Client: The target is the sulfur carrier protein ThiS from Verrucomicrobiae: MTITLNGKNNSTYKGPILVDEFLSILNLTEVPVLVELNGAAIKKSEFSSTNINDGAIIEIIQISAGG

The starting antibody Fv, numbered sequentially along each chain, is: VH: QVQLVESGGGLVKPGGSLRLSCAASGFNFIFYQMNWVRQAPGKGLEWVGRIKIEYKDYTTDHAAPVKGRFAISRDDSENTLYLQMNSLKTEDTAVYYCTTQNNYISPRRSYLGSVWGQGTMVTVSS VL: DIQMTQSPSSLSASVGDRVTITCRAGQSVSNKLNWYQQKPGKAPKLLIYAASKLQSGVPSRFSGSGSGTDFTLTISSLQREDFATYYCQQYYSLFSFGGGTKVEIK

The two are predicted to dock like this:
Amino acid sequence: MTITLNGKNNSTYKGPILVDEFLSILNLTEVPVLVELNGAAIKKSEFSSTNINDGAIIEIIQISAGG
Amino acid sequence: QVQLVESGGGLVKPGGSLRLSCAASGFNFIFYQMNWVRQAPGKGLEWVGRIKIEYKDYTTDHAAPVKGRFAISRDDSENTLYLQMNSLKTEDTAVYYCTTQNNYISPRRSYLGSVWGQGTMVTVSS
Amino acid sequence: DIQMTQSPSSLSASVGDRVTITCRAGQSVSNKLNWYQQKPGKAPKLLIYAASKLQSGVPSRFSGSGSGTDFTLTISSLQREDFATYYCQQYYSLFSFGGGTKVEIK
């Protein structure tokens, strides 16, 4: 499966993968993040039901500590 | 186009209730903490309250003059922010604005800045 | 909440003048300070964020400086379109606004 992660192509993963599974692989389950998948914002409550498929464009964005 | 549009303002008697809406478009609403700010006629800007994002459990904060009387909510599926105003007083008379607050850091995203609506007028009068 | 004291409350100036507006926070707000311009009947417009960073599309005659408790907005050469009310606003802890500075034509 080929995806774009934060602007970089990656072919390491076999799909489909759920967003929460992908964050676990990246060791980001304890890091407060926002996820944009194919231009759409993904709610935290939807991480466990949203698939990442071949050709996906994913942005993982860190939430600011302040505020 | 990035836009916020407030609605629901009007004339209401003291002790009454009113619900304001703020419709967002042109950006990913669910990424932003949202604020209500008001301005009494001829006066300065006054913060009213804030609602955080889903990741922060939609927690809210309110300015002291409105605490216990106003409630802030959001519907991320409708890209809409709400202000429920109860037990209204004449000193609540103002234009009410909604505005965004960026709460993340990303090297790849343009800073959206502060987005403001054009406001909705609330008049509390006998 | 963090009290913001803005001065002067009003000033009169001519086109071409250098204008300086100050804002003092009751406690440190680091660099978490915005400057807004507001014209009658309009929503506030962001000029400066993070104390000194110019928002996209804002003319370079606007500049911000300071950190901690003391902040300054400077307009290096006042233009006709700059006659407005200016507000500082901290976002270190919730929001709070300065009382505003009305810049009037002399």

Consultant: All the structures and changes in binding here come from prediction, not measurement.

Client: What does VH K52Q+E54Q do?

Consultant: Predicted affinity falls sharply. In CDR-H2, K52 only grazes target G67, but E54 rests against target K43, K44 and S45, hydrogen bonding to S45 and the backbone of K44 and S45. The mutant has no reliable pose. Losing a negative charge beside lysines may be costly, though the pair leaves the blame unassigned.

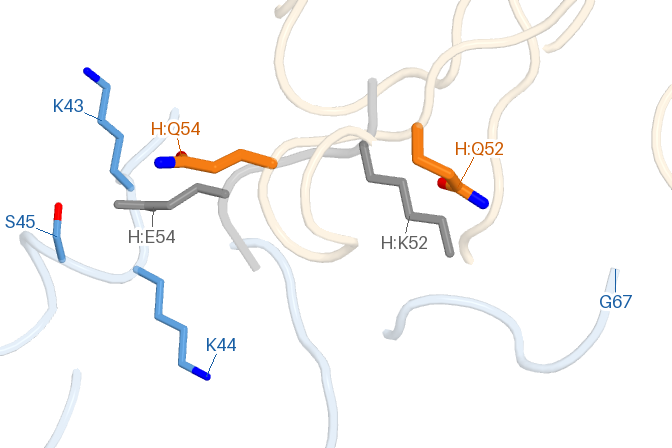
VH K52Q+E54Q near target K43, K44, S45 and G67, with old side chains gray, new ones orange and target residues blue. Each close-up shows one of several predicted models, with close polar atoms joined by dashes; the text follows the consensus of the predictions, so the two can differ.

Client: And VH Q33Y, in CDR-H1?

Consultant: Predicted affinity is essentially unchanged. The glutamine just brushes target G67, and the tyrosine finds no lasting contact, so little seems to be at stake.

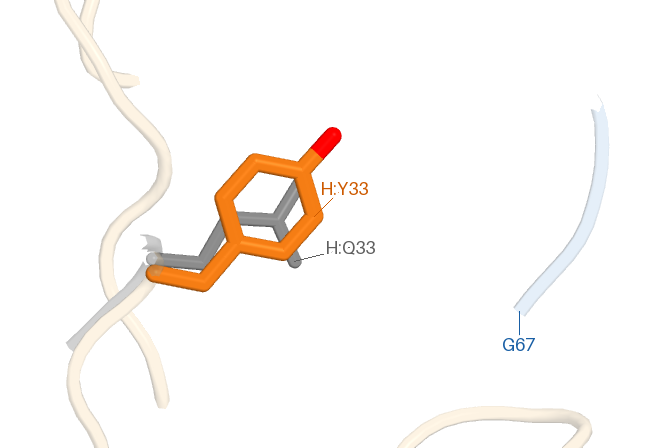
VH Q33Y beside target G67.

Client: How about VH N28F+N103D?

Consultant: The predicted effect is neutral. In CDR-H1, N28 hydrogen bonds to target E36 and touches A41; phenylalanine gives up that bond and lies against target E36, G39 and A41. In CDR-H3, D103 keeps the backbone hydrogen bond to target S64 and adds contact with I63. VH K56 also gains a bond to the S64 backbone. Gains and losses may cancel, and the starting sequence remains the working design.

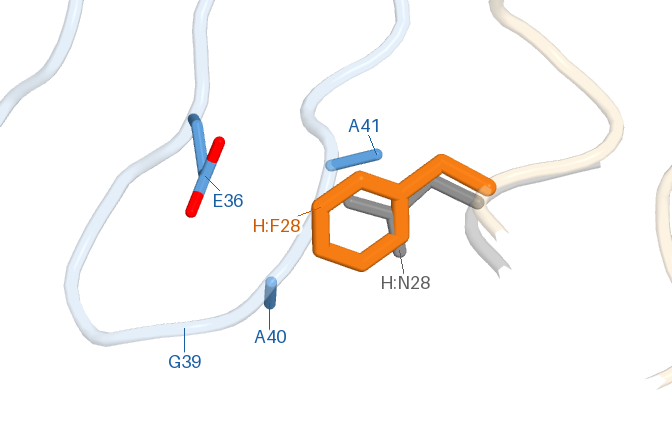
VH N28F with target E36, G39, A40 and A41.

Client: What happens with VH F31R?

Consultant: The predicted effect is strongly negative. This CDR-H1 ring covers target L34, V35, E36 and A41, a mostly nonpolar patch. Arginine might seem a partner for E36, but the mutant cannot be placed with confidence. A flexible, charged side chain probably substitutes poorly for the ring.

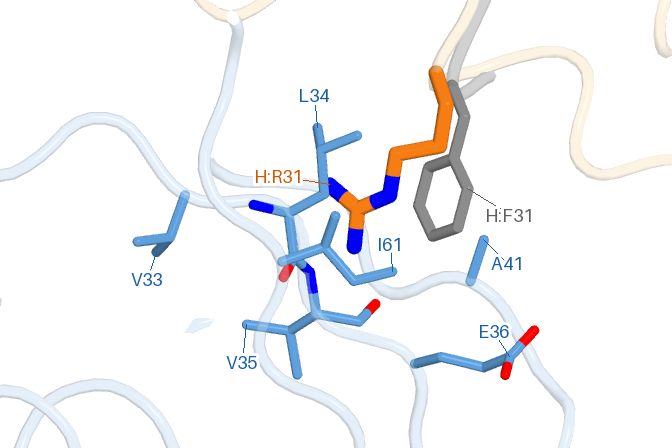
VH F31R laid onto the earlier pose, with target V33, L34, V35, E36, A41 and I61.

Client: What about VH I53L, in CDR-H2?

Consultant: Predicted affinity holds steady. Isoleucine skims target L34 and I63, leucine skims only L34, and VH Y55 loses its contact with target K44. Exchanging similar side chains at such a marginal position seems to matter little.

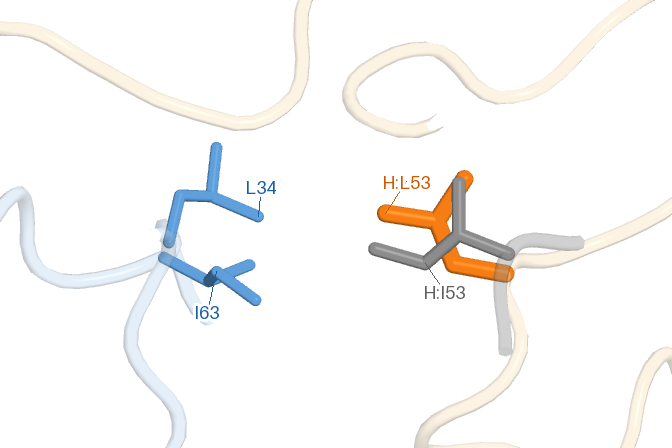
VH I53L near target L34 and I63.

Client: And VH E54L?

Consultant: Predicted affinity is much lower, and no dependable pose emerges. Leucine has neither the charge to complement target K43 and K44 nor the oxygens to accept hydrogen bonds from S45 and the nearby backbone. This single mutation suggests that the glutamate is an anchor.

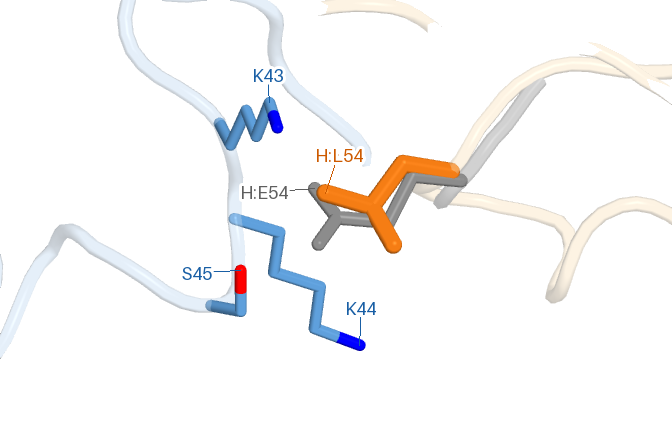
VH E54L superimposed on the earlier pose, with target K43, K44 and S45.

Client: How does VH F31W fare?

Consultant: Predicted affinity falls, though less than with arginine, and the pose is uncertain. Tryptophan is still aromatic, but its larger ring may not fit where phenylalanine lies across target L34, V35, E36 and A41.

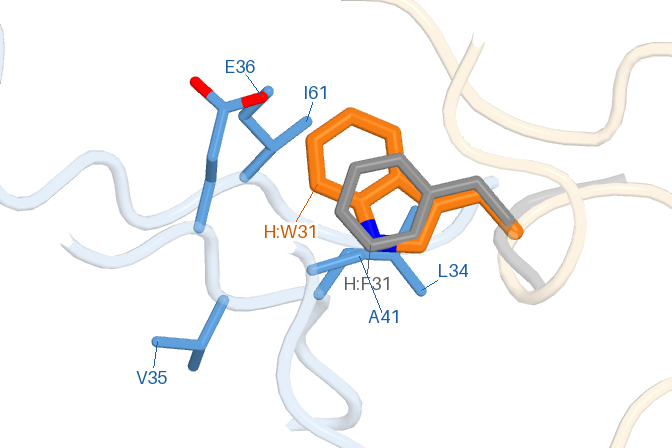
VH F31W with target L34, V35, E36, A41 and I61.

Client: What does VH R108G do, in CDR-H3?

Consultant: Its predicted effect is negative. The arginine leans on target N6 and forms a salt bridge with E59. Glycine can supply neither interaction and may loosen the loop too. Where the mutant sits is unclear.

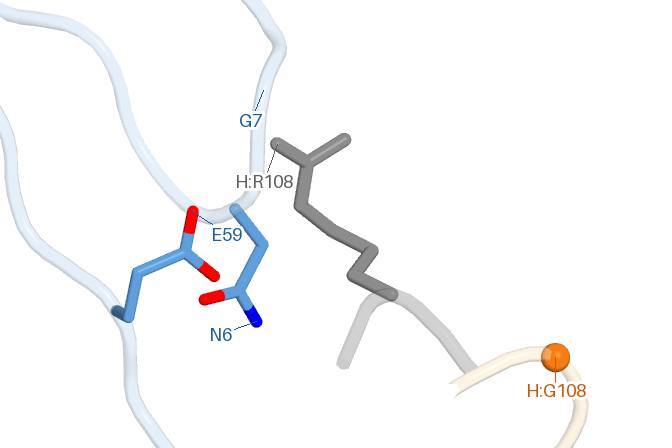
VH R108G laid onto the earlier pose, with target N6, G7 and E59.

Client: And VH E54D+Y104G?

Consultant: Predicted affinity is lower, with no trustworthy pose. Aspartate keeps the charge but may be too short for the hydrogen bonds at target K44 and S45. Glycine removes the CDR-H3 ring that rests on target L34 and I61. Either change could be responsible.

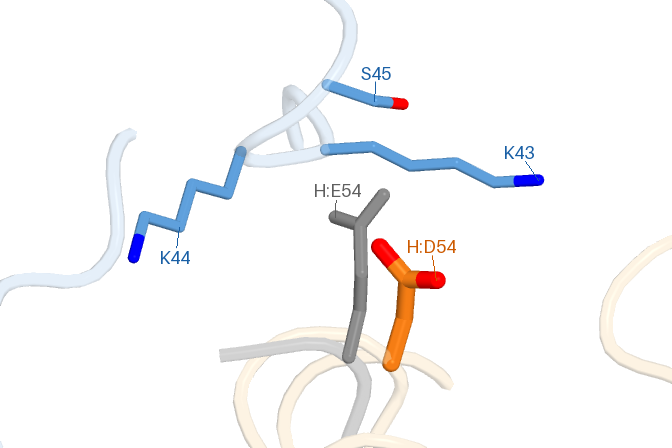
VH E54D near target K43, K44 and S45.

Client: What about VH Y104P?

Consultant: Predicted affinity falls. The tyrosine's contacts with target L34 and I61 vanish, and proline makes no stable ones of its own. VH N103 also loses its backbone bond to target S64, and VH E54 its contact with target K43. Besides removing the aromatic ring, proline probably distorts the loop.

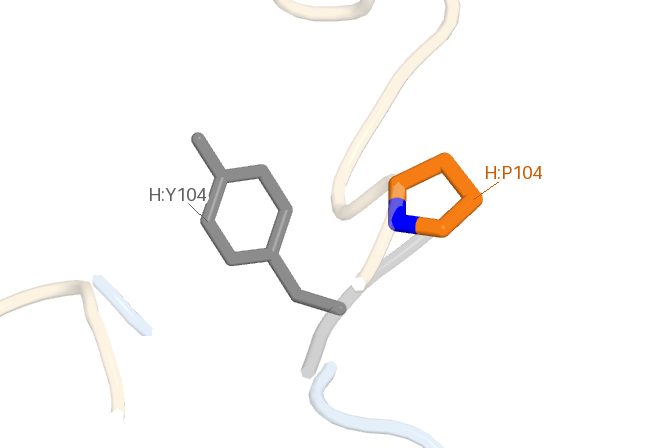
VH Y104P with the old binder laid onto the new pose, and no target residue near enough to draw.

Client: How about VH F31L+R108H?

Consultant: The predicted effect is large and negative, and the binding mode is unresolved. Leucine offers less surface than phenylalanine to the target patch around L34. Histidine, short and mostly uncharged, is unlikely to replace arginine's salt bridge to target E59. Their separate costs are unknown.

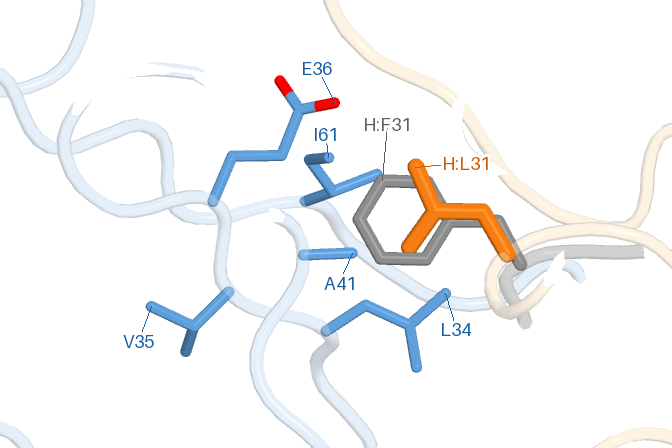
VH F31L with target L34, V35, E36, A41 and I61.

Client: And VH R108K?

Consultant: Predicted affinity falls steeply, and the pose is again in doubt. Lysine keeps the positive charge, so the fit against target N6 and E59 seems to need arginine's reach and flat, hydrogen-bonding tip. The contacts do not explain why lysine fares worse than glycine.

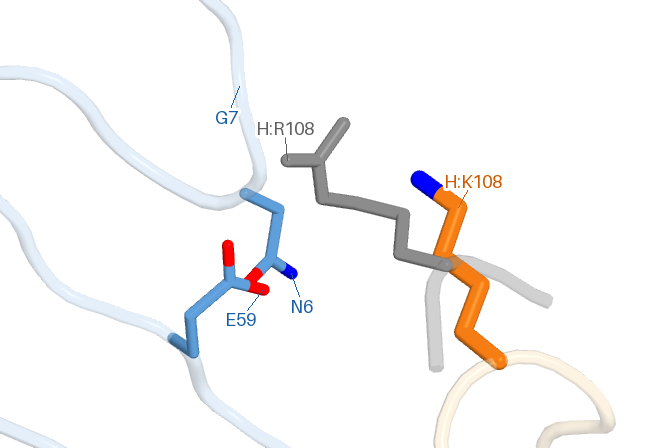
VH R108K near target N6, G7 and E59.

Client: What happens with VH Y55E+N103L?

Consultant: Predicted affinity is lower. Y55, in CDR-H2, nestles against target P32, K44 and I63, while N103 bonds to target S64 through its backbone. Glutamate may suit the proline and isoleucine poorly, and leucine could disturb CDR-H3. With both changed and no reliable pose, the cause stays open.

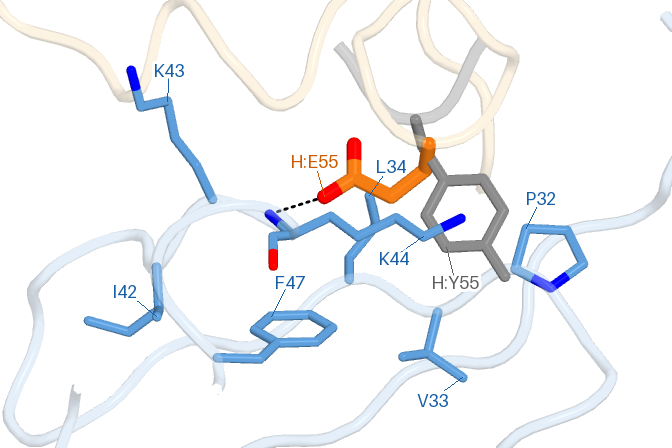
VH Y55E with target P32, V33, L34, I42, K43, K44 and F47.

Client: What does VH K56F do?

Consultant: Predicted affinity rises. This CDR-H2 lysine makes only glancing contact with target I63, whereas phenylalanine settles against P32, I63, S64 and A65. VH Y55 gives up its own contact with target I63. The ring probably covers this uncharged surface better than lysine can. This mutant becomes the working design.

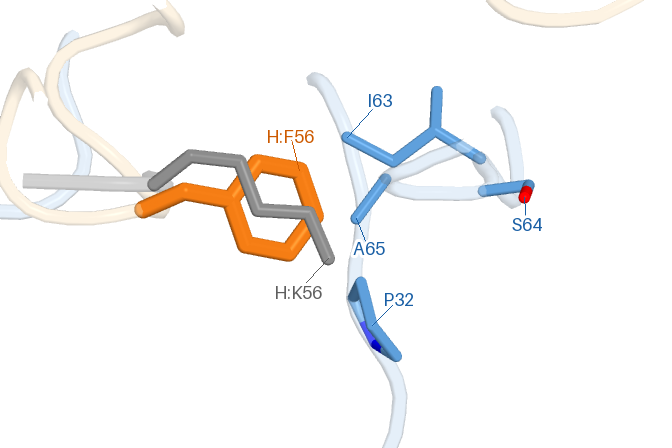
VH K56F with target P32, I63, S64 and A65.

Client: And VH I30L+Y104F on that background?

Consultant: The predicted effect is positive. In CDR-H1, L30 keeps isoleucine's contact with target A41 but loses K43. F104 touches target L34, I61 and I63, just as tyrosine does in the working design. VH K52 gains a hydrogen bond to the target A65 backbone, and VH I105 gains packing and a backbone bond with target Q62. Dropping the hydroxyl may suit the nonpolar patch, but neither mutation can be credited alone. Both join the working design.

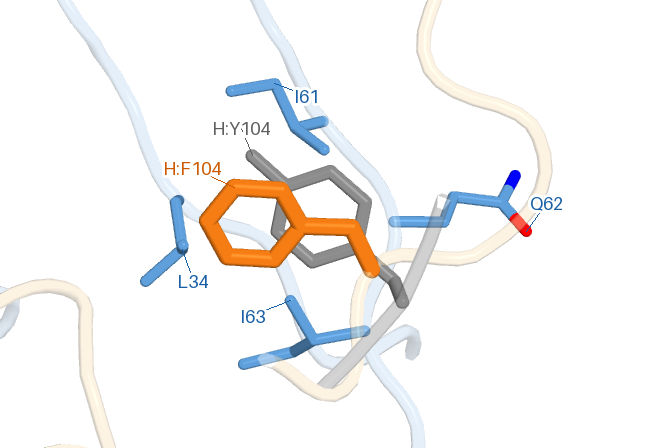
VH Y104F with target L34, I61, Q62 and I63.

Client: What about adding VH Q33Y+Y111D?

Consultant: Predicted affinity falls. Q33 scarcely reaches target A65 and G66, and tyrosine now hydrogen bonds to the backbone of S64 and A65. In CDR-H3, however, Y111 rests on target I61, and aspartate holds no contact. VH R109 picks up contact with I61, while VH F56 loses target S64. Since Q33Y alone is neutral on the starting background, Y111D is the likelier cause, though it is not isolated. The working design stays as it is.

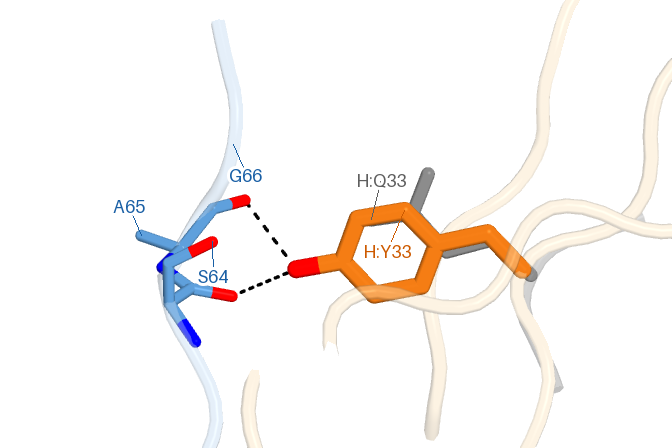
VH Q33Y with target S64, A65 and G66.

Client: Which design is best overall?

Consultant: The one carrying VH I30L+K56F+Y104F. Its predicted affinity is much higher than the starting design's, and its modelled interface is moderately confident. Its sequence is: VH: QVQLVESGGGLVKPGGSLRLSCAASGFNFLFYQMNWVRQAPGKGLEWVGRIKIEYFDYTTDHAAPVKGRFAISRDDSENTLYLQMNSLKTEDTAVYYCTTQNNFISPRRSYLGSVWGQGTMVTVSS VL: DIQMTQSPSSLSASVGDRVTITCRAGQSVSNKLNWYQQKPGKAPKLLIYAASKLQSGVPSRFSGSGSGTDFTLTISSLQREDFATYYCQQYYSLFSFGGGTKVEIK

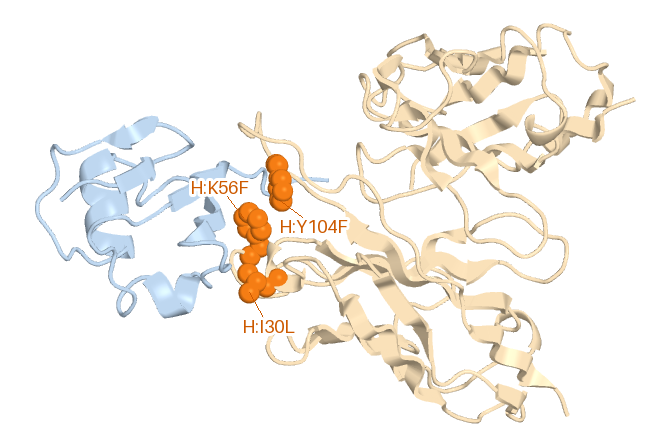
The final complex, with the target pale blue, the binder pale orange and side chains that differ from the start as orange spheres.

Client: So what does ThiS want from a binder?

Consultant: The predictions favor aromatic rings on its nonpolar surface: phenylalanine at VH 31 over target L34, V35 and A41, phenylalanine at VH 56 against target P32 and I63, and phenylalanine or tyrosine at VH 104 on target L34 and I61. VH Y55 and Y111 look worth keeping too, although each is changed only in a pair.

Around that core, they favor VH E54 at target K44 and S45, and VH R108 at target N6 and E59. The final model also retains the salt bridge from VH R109 to target E36, which no mutant tests, and backbone bonds from VH N103 and I105 to target S64 and Q62. VH 33 and 53 tolerate the single mutations tried.

The predictions argue against arginine or tryptophan at VH 31, leucine at VH 54, proline at VH 104, and glycine or lysine at VH 108. At the anchoring positions, shape seems to matter as well as charge or aromatic character.